How does a small protein hold a surface where greasy side chains lie beside charged ones and open stretches of backbone? It has to cover the first without leaving the others short of polar partners. That is the problem posed by this site on the heme-degrading monooxygenase HmoA from Betaproteobacteria, and our binder is a nanobody.

The target: MRQATRENTPENAANNAKKQTRDTVRYDAQTFAHLQTGYAMYTSTFIFATRQLDERFYRLDETIATAAKAIPGYLGEESWENASTGLTSNVYYWASLEALQALMQHPAHLEAKAAQANWLDGYQVIISEVLRTYGDAGFLHPAATHQVQGGPTAQAAPPAP

The starting nanobody: EVQLVESGGGLVKPGGSLRLSCAASGFTVSDALYAWFRQAPGKEREFVSAIAVGWDTFYVDSVKGRFTISRDNAKNSLYLQMNSLRAEDTAVYYCAARVWPGVSRRWRTYWGQGTLVTVSS

This is the structural model for those sequences.
């Protein structure tokens, strides 16, 4: 993975040429600030289109949410709805892949996965490792636990007025 | 009504210690993600430390090994033990909570009013 490029930075080109043999380790430390914090973060995102929900769906959903909070490594969750598309996105934040996998293997989750066609017109699951997170502290987000303070890299030129 | 009230700030010499407290009311401590943020004069508010619903704790690199976050569920309180204080730790410290209200996923953030910590010779 390469740094975000500013094509007019000759020093970056020269540094890349000198570092071809070891560039992955040095490049990752310069590019991915979470490697400097020592904290990893993973997300599991479930995106779905609802056809029809029943009491069984709601009970399983609540059981899954309750189970998630009891898993060591749970950082938080959120749900987003897009009214124009009818899609819902449920996002879970995890301190380890092991914690994420523990929820994926929970009996209530497995039951919901096996029965999802009764309720949904489609779904997508996305499992991600977070490369970097940052924010302005306008609200407390679970990702703030892994935030790199002060963005230590060389700054791009300020945007023109 | 949900309230967070910080206390324990003050003036301390470099190398000294302070313990900040955050008294929470209107919700149960065990149901929240708690964090401390700080804002130094002329700077943006920055993350300091957090304690998740479980027991996981997190720290910005500049305070690791010096600061310890904790919570006491019986007293509905959050703490930040600050040791080996430095001039750059001078800031207003804010307690924050992200609270799950017990129904749906409608999380909310609440902030305290802040407590001033000054580290000066």
């Amino acid at each position: 993975m390469r740094q975000a490029t500013r094509e007019n930075t000759p020093e970056n080109a020269a540094n890349n040429a000198k570092k071809q043999t070891r560039d992955t380790v040095r490049y990752d430390a310069q590019t991915f600030a979470h490697l400097q914090t020592g904290y990893a973060m993973y997300t599991s995102t479930f995106i779905f289109a609802t056809r029809q929900l029943d009491e069984r769906f709601y009970r399983l959903d609540e059981t899954i949410a309750t189970a998630a909070k009891a898993i060591p490594g749970y950082l938080g969750e959120e749900s987003w709805e897009n009214a124009s598309t009818g899609l819902t996105s449920n996002v879970y934040y995890w301190a380890s892949l092991e914690a994420l996998q523990a929820l994926m293997q929970h009996p209530a989750h497995l039951e919901a996965k096996a029965a999802q066609a009764n309720w949904l017109d489609g779904y997508q699951v996305i499992i991600s490792e977070v490369l970097r997170t940052y924010g302005d502290a306008g609200f407390l987000h679970p990702a703030a636990t892994h935030q790199v303070q002060g963005g230590p890299t060389a700054q791009a030129a300020p945007p023109a007025p | 009504e949900v309230q967070l009230v910080e206390s324990g700030g003050g003036l301390v010499k470099p190398g000294g210690s302070l313990r900040l407290s955050c008294a929470a009311s209107g919700f149960t401590v065990s149901d929240a993600l708690y964090a401390w943020f700080r804002q130094a004069p002329g700077k943006e508010r920055e993350f300091v430390s957090a304690i998740a619903v479980g027991w996981d704790t997190f720290y910005v690199d500049s305070v690791k090994g010096r600061f310890t976050i904790s919570r006491d569920n019986a007293k509905n309180s959050l703490y930040l033990q600050m040791n080996s204080l430095r001039a750059e730790d001078t800031a207003v410290y804010y307690c924050a909570a992200r609270v799950w209200p017990g129904v749906s996923r409608r999380w909310r953030t609440y902030w305290g009013q802040g407590t001033l910590v000054t580290v000066s010779s």

Every structure and outcome in this ranked series of variants is computed, not measured. Numbering runs sequentially along each chain, without an antibody scheme. Each round is compared with the current lead, the best design so far.

Take V103N in CDR3: gain, loss, or wash? A predicted wash, so we keep the starting design. Neither valine nor asparagine makes a lasting contact with the target here, which may be why the change in polarity hardly registers.

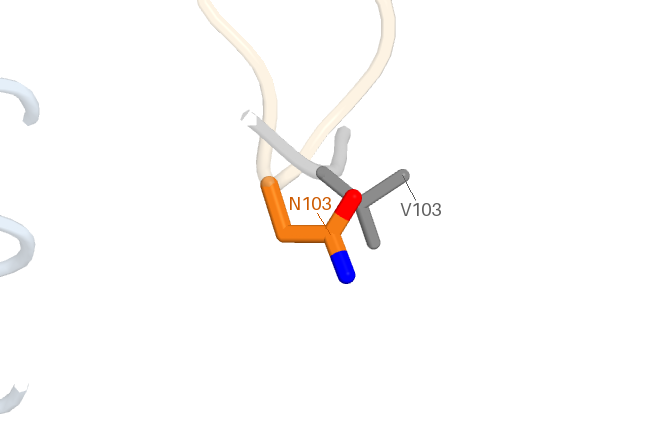
V103N, with no target residue near enough to draw; close-ups show old side chains in gray, new ones in orange and target residues in blue. These views use one predicted model apiece and draw its polar contacts as dashes; the text counts only contacts that most of the models share.

Suppose we swap in G102I. Is that an upgrade? No, a large predicted downgrade. This CDR3 glycine has no regular target partner, yet isoleucine leaves the complex without a reliable pose. Contacts don't explain it; perhaps the loop needs glycine's backbone freedom.

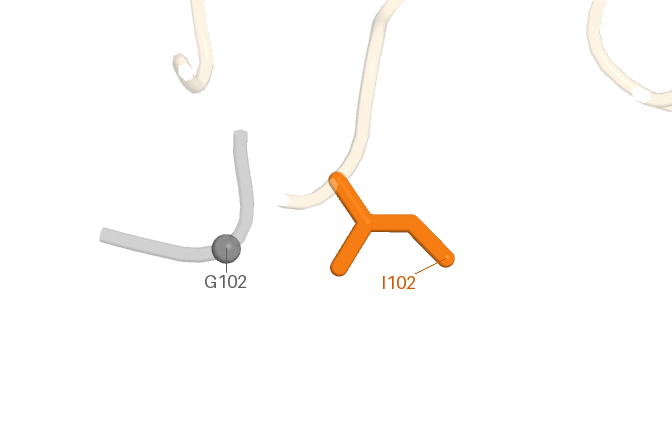
G102I, with no target residue close enough to appear.

Is the effect of A52I with V53Y positive, negative, or null? Strongly negative for predicted affinity. In CDR2, A52 grazes target Y74 and L75, while V53 rests on Y74. The variant finds no convincing fit. Crowding is plausible, but we cannot blame either substitution alone.

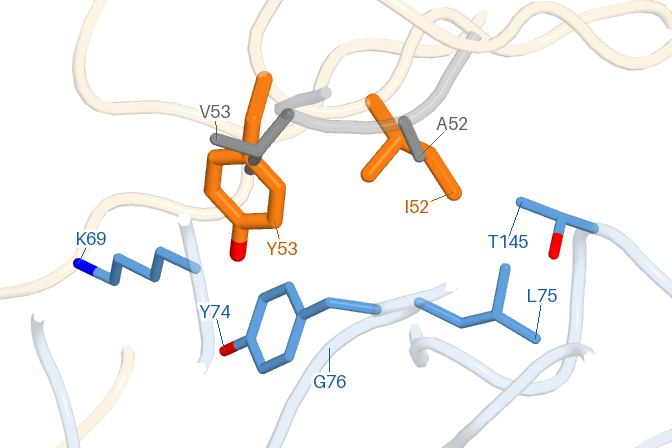
A52I and V53Y beside target K69, Y74, L75, G76 and T145.

Does L33F make the nanobody bind better? No, it is predicted to bind far worse. This CDR1 leucine lies against target L140, and with phenylalanine the docking becomes uncertain. Both are hydrophobic, so the ring's size or shape is the likely trouble.

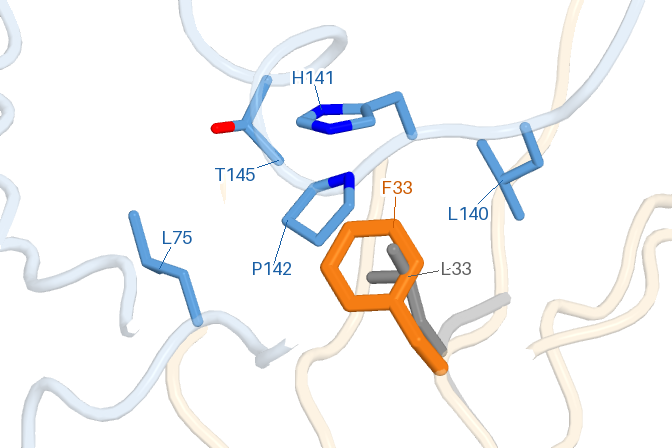
L33F near target L75, L140, H141, P142 and T145.

True or false: with D56L, the nanobody no longer binds as well as the current lead? False; predicted binding improves, and we carry L56 forward. The CDR2 aspartate hydrogen-bonds to the backbone of target G73, whereas leucine meets target P152 and A154 in a shifted pose. Binder L33, F47 and W55 gain target P142, Q147 and P158, respectively. Binder F58 leaves target H146, and binder Y59 and K64 lose hydrogen bonds to target Y39 and T37. The new packing apparently outweighs those losses.

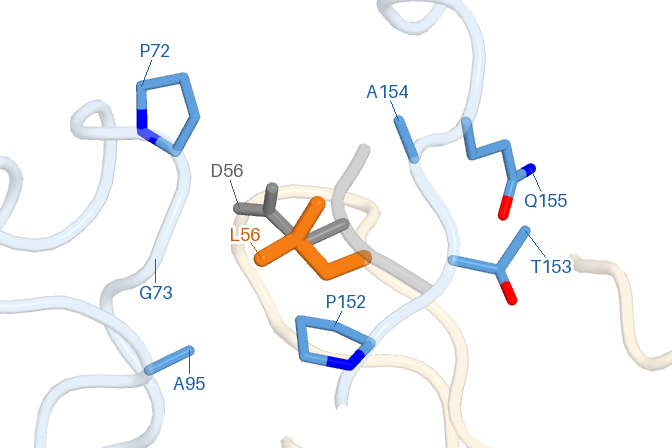
D56L with target residues including G73, P152, T153 and A154.

With A96W, does the binder become less sticky? Yes, far less, the prediction says. Alanine, at the base of CDR3, sits against target L140. Tryptophan yields no dependable complex, probably because a space suited to a methyl group cannot take an indole.

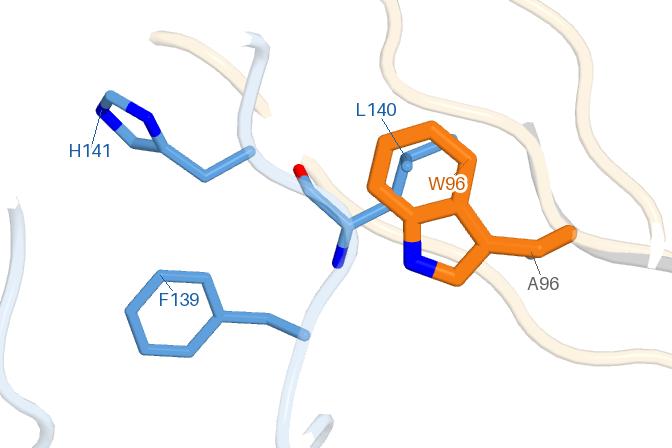
A96W laid onto the earlier design's pose, by target F139, L140 and H141.

Now pair V103N with W107P: gain, loss, or wash? A predicted gain, and both join the current lead. N103 now touches target A65 and hydrogen-bonds to T66 and K69 on the same helix. Binder W107 hydrogen-bonds to target E78 and covers E78, F139 and H141; proline keeps only the packing against E78. Since V103N alone is neutral in the starting design, proline may reshape CDR3 to bring asparagine within reach, though the pose shift with L56 could also matter.

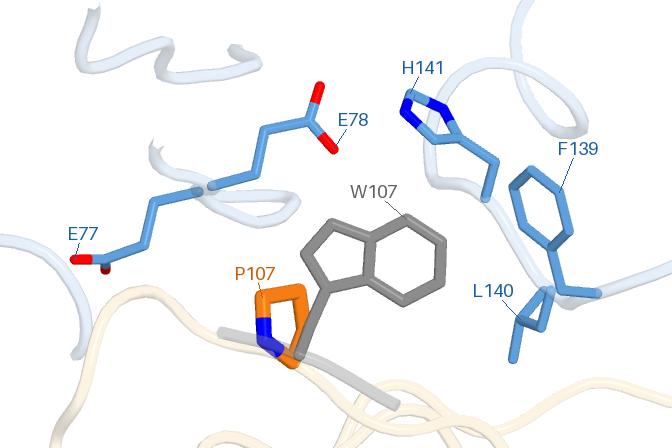
W107P beside target E77, E78, F139, L140 and H141.

Would swapping in A35K be an upgrade? No, a steep downgrade in modelled binding. This CDR1 alanine also adjoins target L140, and lysine gives no trustworthy arrangement. A long, charged chain presumably fits badly beside that leucine.

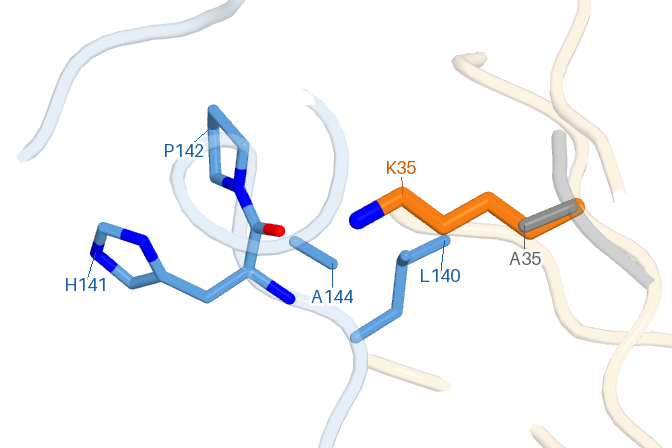
A35K overlaid on the earlier design's pose, near target L140, H141, P142 and A144.

Is T109M positive, negative, or null for affinity? Sharply negative, as computed. Methionine preserves this CDR3 position's packing with target F139 and L140 but loses threonine's hydrogen bond to the L140 backbone. Framework F47 also parts from target A144, T145 and Q147, suggesting that the threonine helps seat this whole stretch.

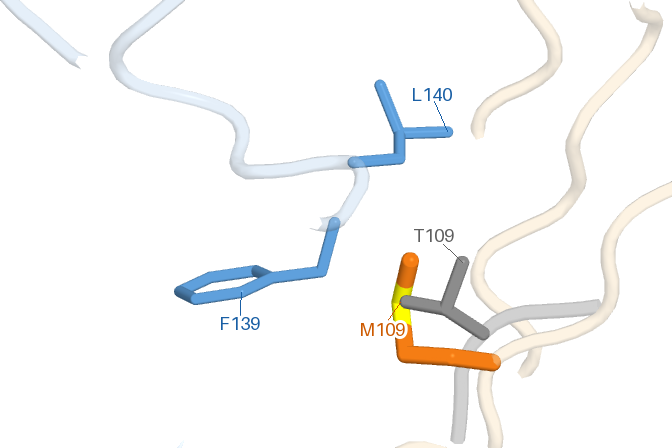
T109M next to target F139 and L140.

Do L33S and W100K together improve binding? No, expected binding falls a long way. Binder L33 contacts target L140 and P142; in CDR3, W100 spans target K69, Y74, G76 and E77, hydrogen-bonding to the E77 backbone. The variant has no credible pose. Lost hydrophobic cover could be responsible, but this round cannot separate the substitutions.

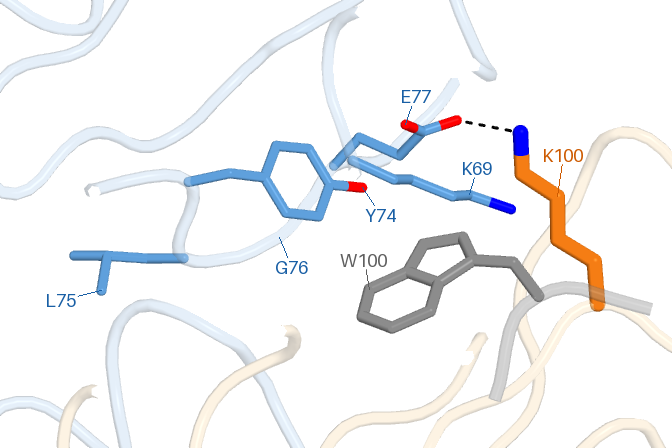
W100K among target K69, Y74, L75, G76 and E77.

True or false: F58S binds less well than the current lead? True, by a wide predicted margin. This CDR2 ring nestles among target Y39, L75, T145, V148, G151 and P152. With serine the placement is unresolved, probably because so small and polar a residue leaves that pocket empty.

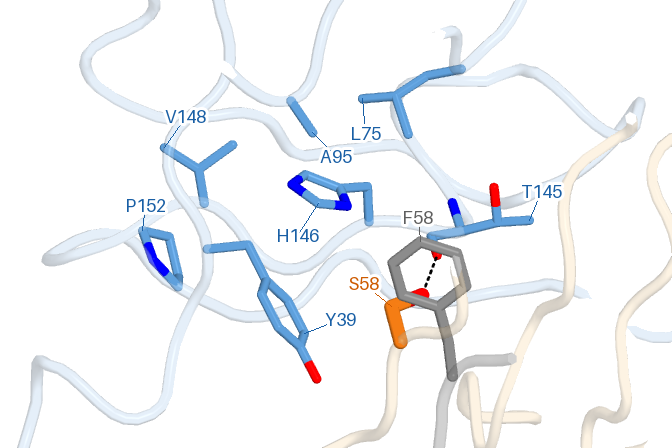
F58S with target residues including Y39, L75, T145, V148 and P152.

With T57G and F58L, is the binder less sticky? Yes, much less in the model, and no clear pose emerges. Binder T57 hydrogen-bonds to the backbone of target T153, partly through its own backbone. Glycine may loosen that pairing, and leucine may underfill the ring's pocket; either or both could matter.

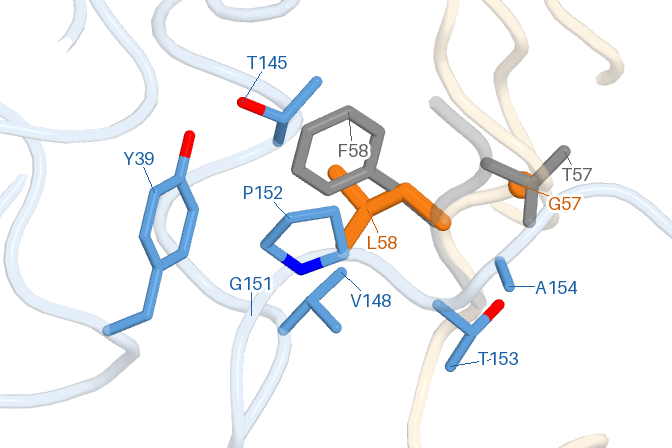
T57G and F58L on the earlier design's pose, near target Y39, T145, V148, P152 and T153.

What about W100S: gain, loss, or wash? A computed gain, which we keep. Serine gives up tryptophan's contacts with target K69, Y74, G76 and E77. But binder R98 now hydrogen-bonds to the E77 backbone while leaving target H141, the backbone of binder G102 bonds to target K69, and binder N103 reaches target E62. Removing bulk seems to let the rest of CDR3 settle. That also casts suspicion on L33S in the earlier pair, although lysine need not behave like serine.

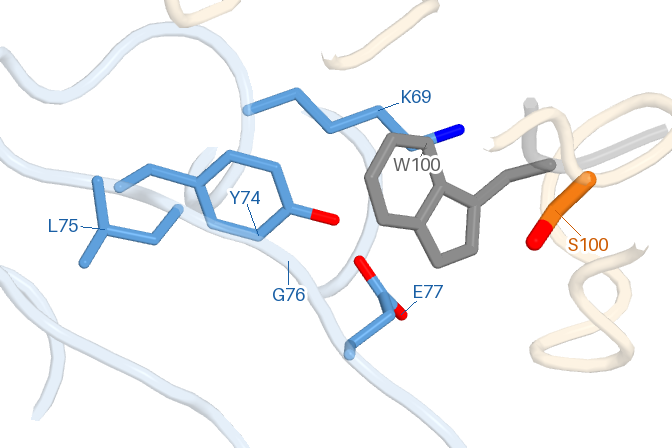
W100S facing target K69, Y74, L75, G76 and E77.

Suppose we put in T109I. An upgrade? No, a major predicted downgrade, with no secure docking. Isoleucine branches like threonine but has no hydroxyl to offer the backbone of target L140. Together with methionine's result, this suggests that greasiness cannot replace a compact hydrogen-bond donor.

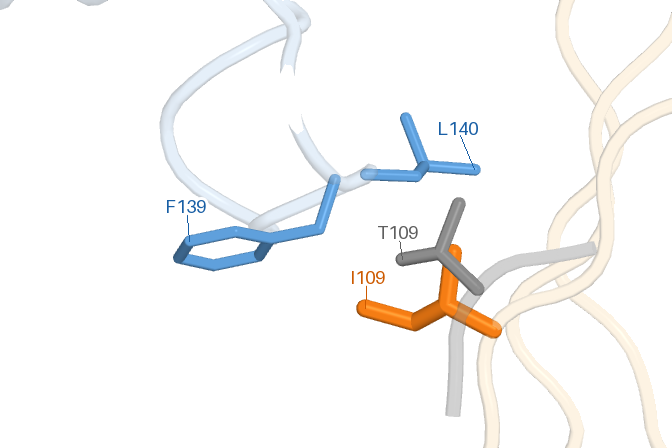
T109I alongside target F139 and L140.

Is the effect of W55G positive, negative, or null? About null for predicted affinity, so the current lead stands. The CDR2 tryptophan leans on target A157 and P158; glycine merely brushes target Q155, and binder L56 loses target A154. These contacts seem to contribute little.

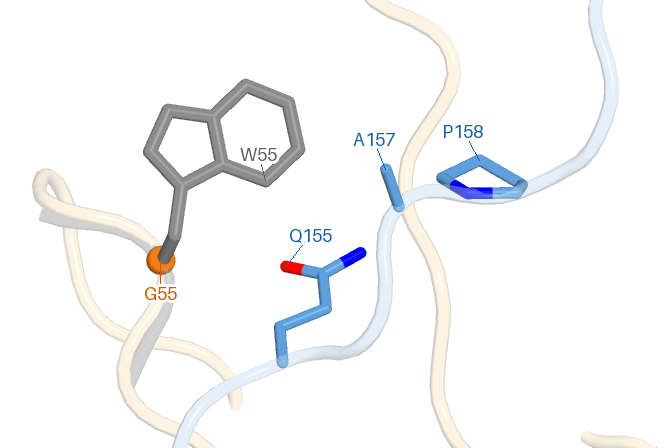
W55G near target Q155, A157 and P158.

Does R105Y strengthen binding? No, modelled binding weakens. Tyrosine keeps this CDR3 position's packing with target E77, E78, S79 and N90, and its hydrogen bonds to S79 and Y92. It loses arginine's salt bridges to target D61 and E77, so charge probably matters. Binder N103 also releases target E62, and the binder's own D61 leaves target Q149.

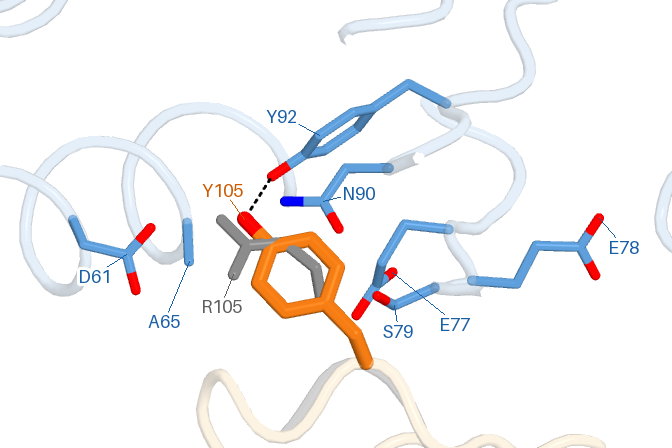
R105Y with target residues including D61, E77, E78, S79 and Y92.

True or false: R98I falls short of the current lead? True, it is predicted to bind less well. Isoleucine still meets target L140, but the CDR3 arginine's salt bridge to target E78, hydrogen bond to the E77 backbone and contact with P142 disappear. Binder L33 and D61 lose target P142 and Q149, respectively. Arginine appears to serve both the greasy and the acidic patch.

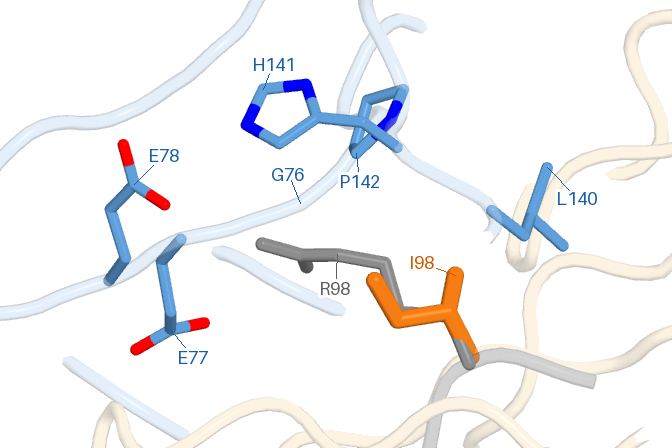
R98I beside target G76, E77, E78, L140, H141 and P142.

With F58Y, does the binder grow less sticky? Yes, far less, by prediction. Tyrosine retains target L75 and T145 and adds H146, but loses Y39, V148, G151 and P152. Binder F47, T57 and D61 also lose their packing with target Q147, Q155 and Q149, respectively. The pocket seems to accommodate even an added hydroxyl poorly.

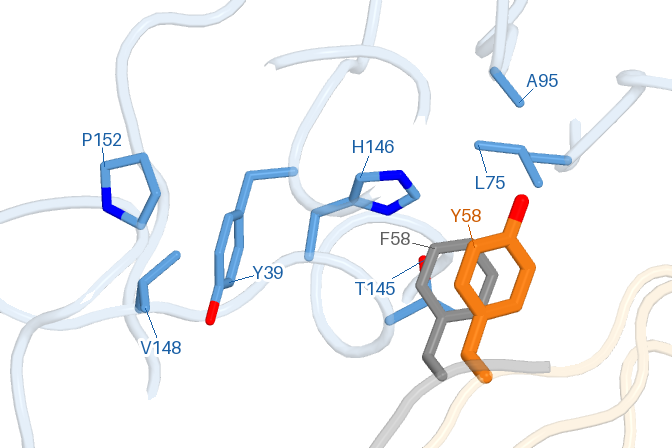
F58Y among target residues including Y39, L75, T145, H146, V148 and P152.

The best design overall carries D56L, W100S, V103N and W107P. It ranks far above the start, with a confidently predicted interface.

Its sequence: EVQLVESGGGLVKPGGSLRLSCAASGFTVSDALYAWFRQAPGKEREFVSAIAVGWLTFYVDSVKGRFTISRDNAKNSLYLQMNSLRAEDTAVYYCAARVSPGNSRRPRTYWGQGTLVTVSS

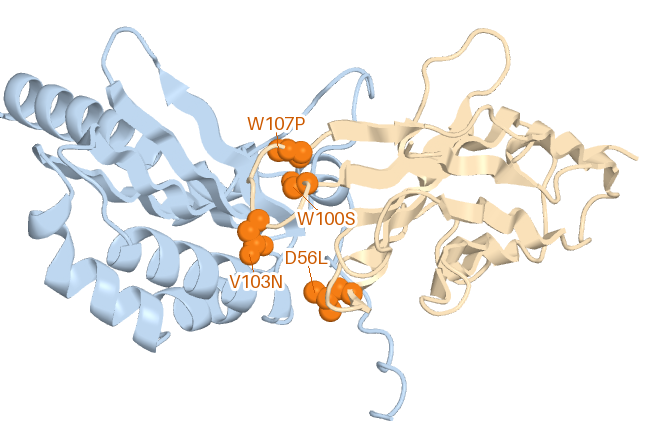
The final complex, with the target pale blue, the binder pale orange and side chains that differ from the start as orange spheres.

So what does this target want? Around target F139 and L140, the predictions favor a close hydrophobic fit from binder L33, A35 and A96, with T109 supplying a hydrogen bond. In CDR2 they favor phenylalanine at 58 over serine or tyrosine, and leucine at 56 against target P152. For the target's acidic D61, E77 and E78, they favor arginines at binder 98 and 105. Elsewhere in CDR3 they prefer a small serine at 100, glycine at 102, and asparagine at 103 together with proline at 107.

The predictions argue against adding bulk or lysine beside target L140, enlarging binder 52 and 53 together, and trading away either arginine's charge or the hydroxyl of binder T109. They also show that a large side chain need not earn its place: the binder's tryptophans at 55, 100 and 107 all touch the target, and all appear dispensable.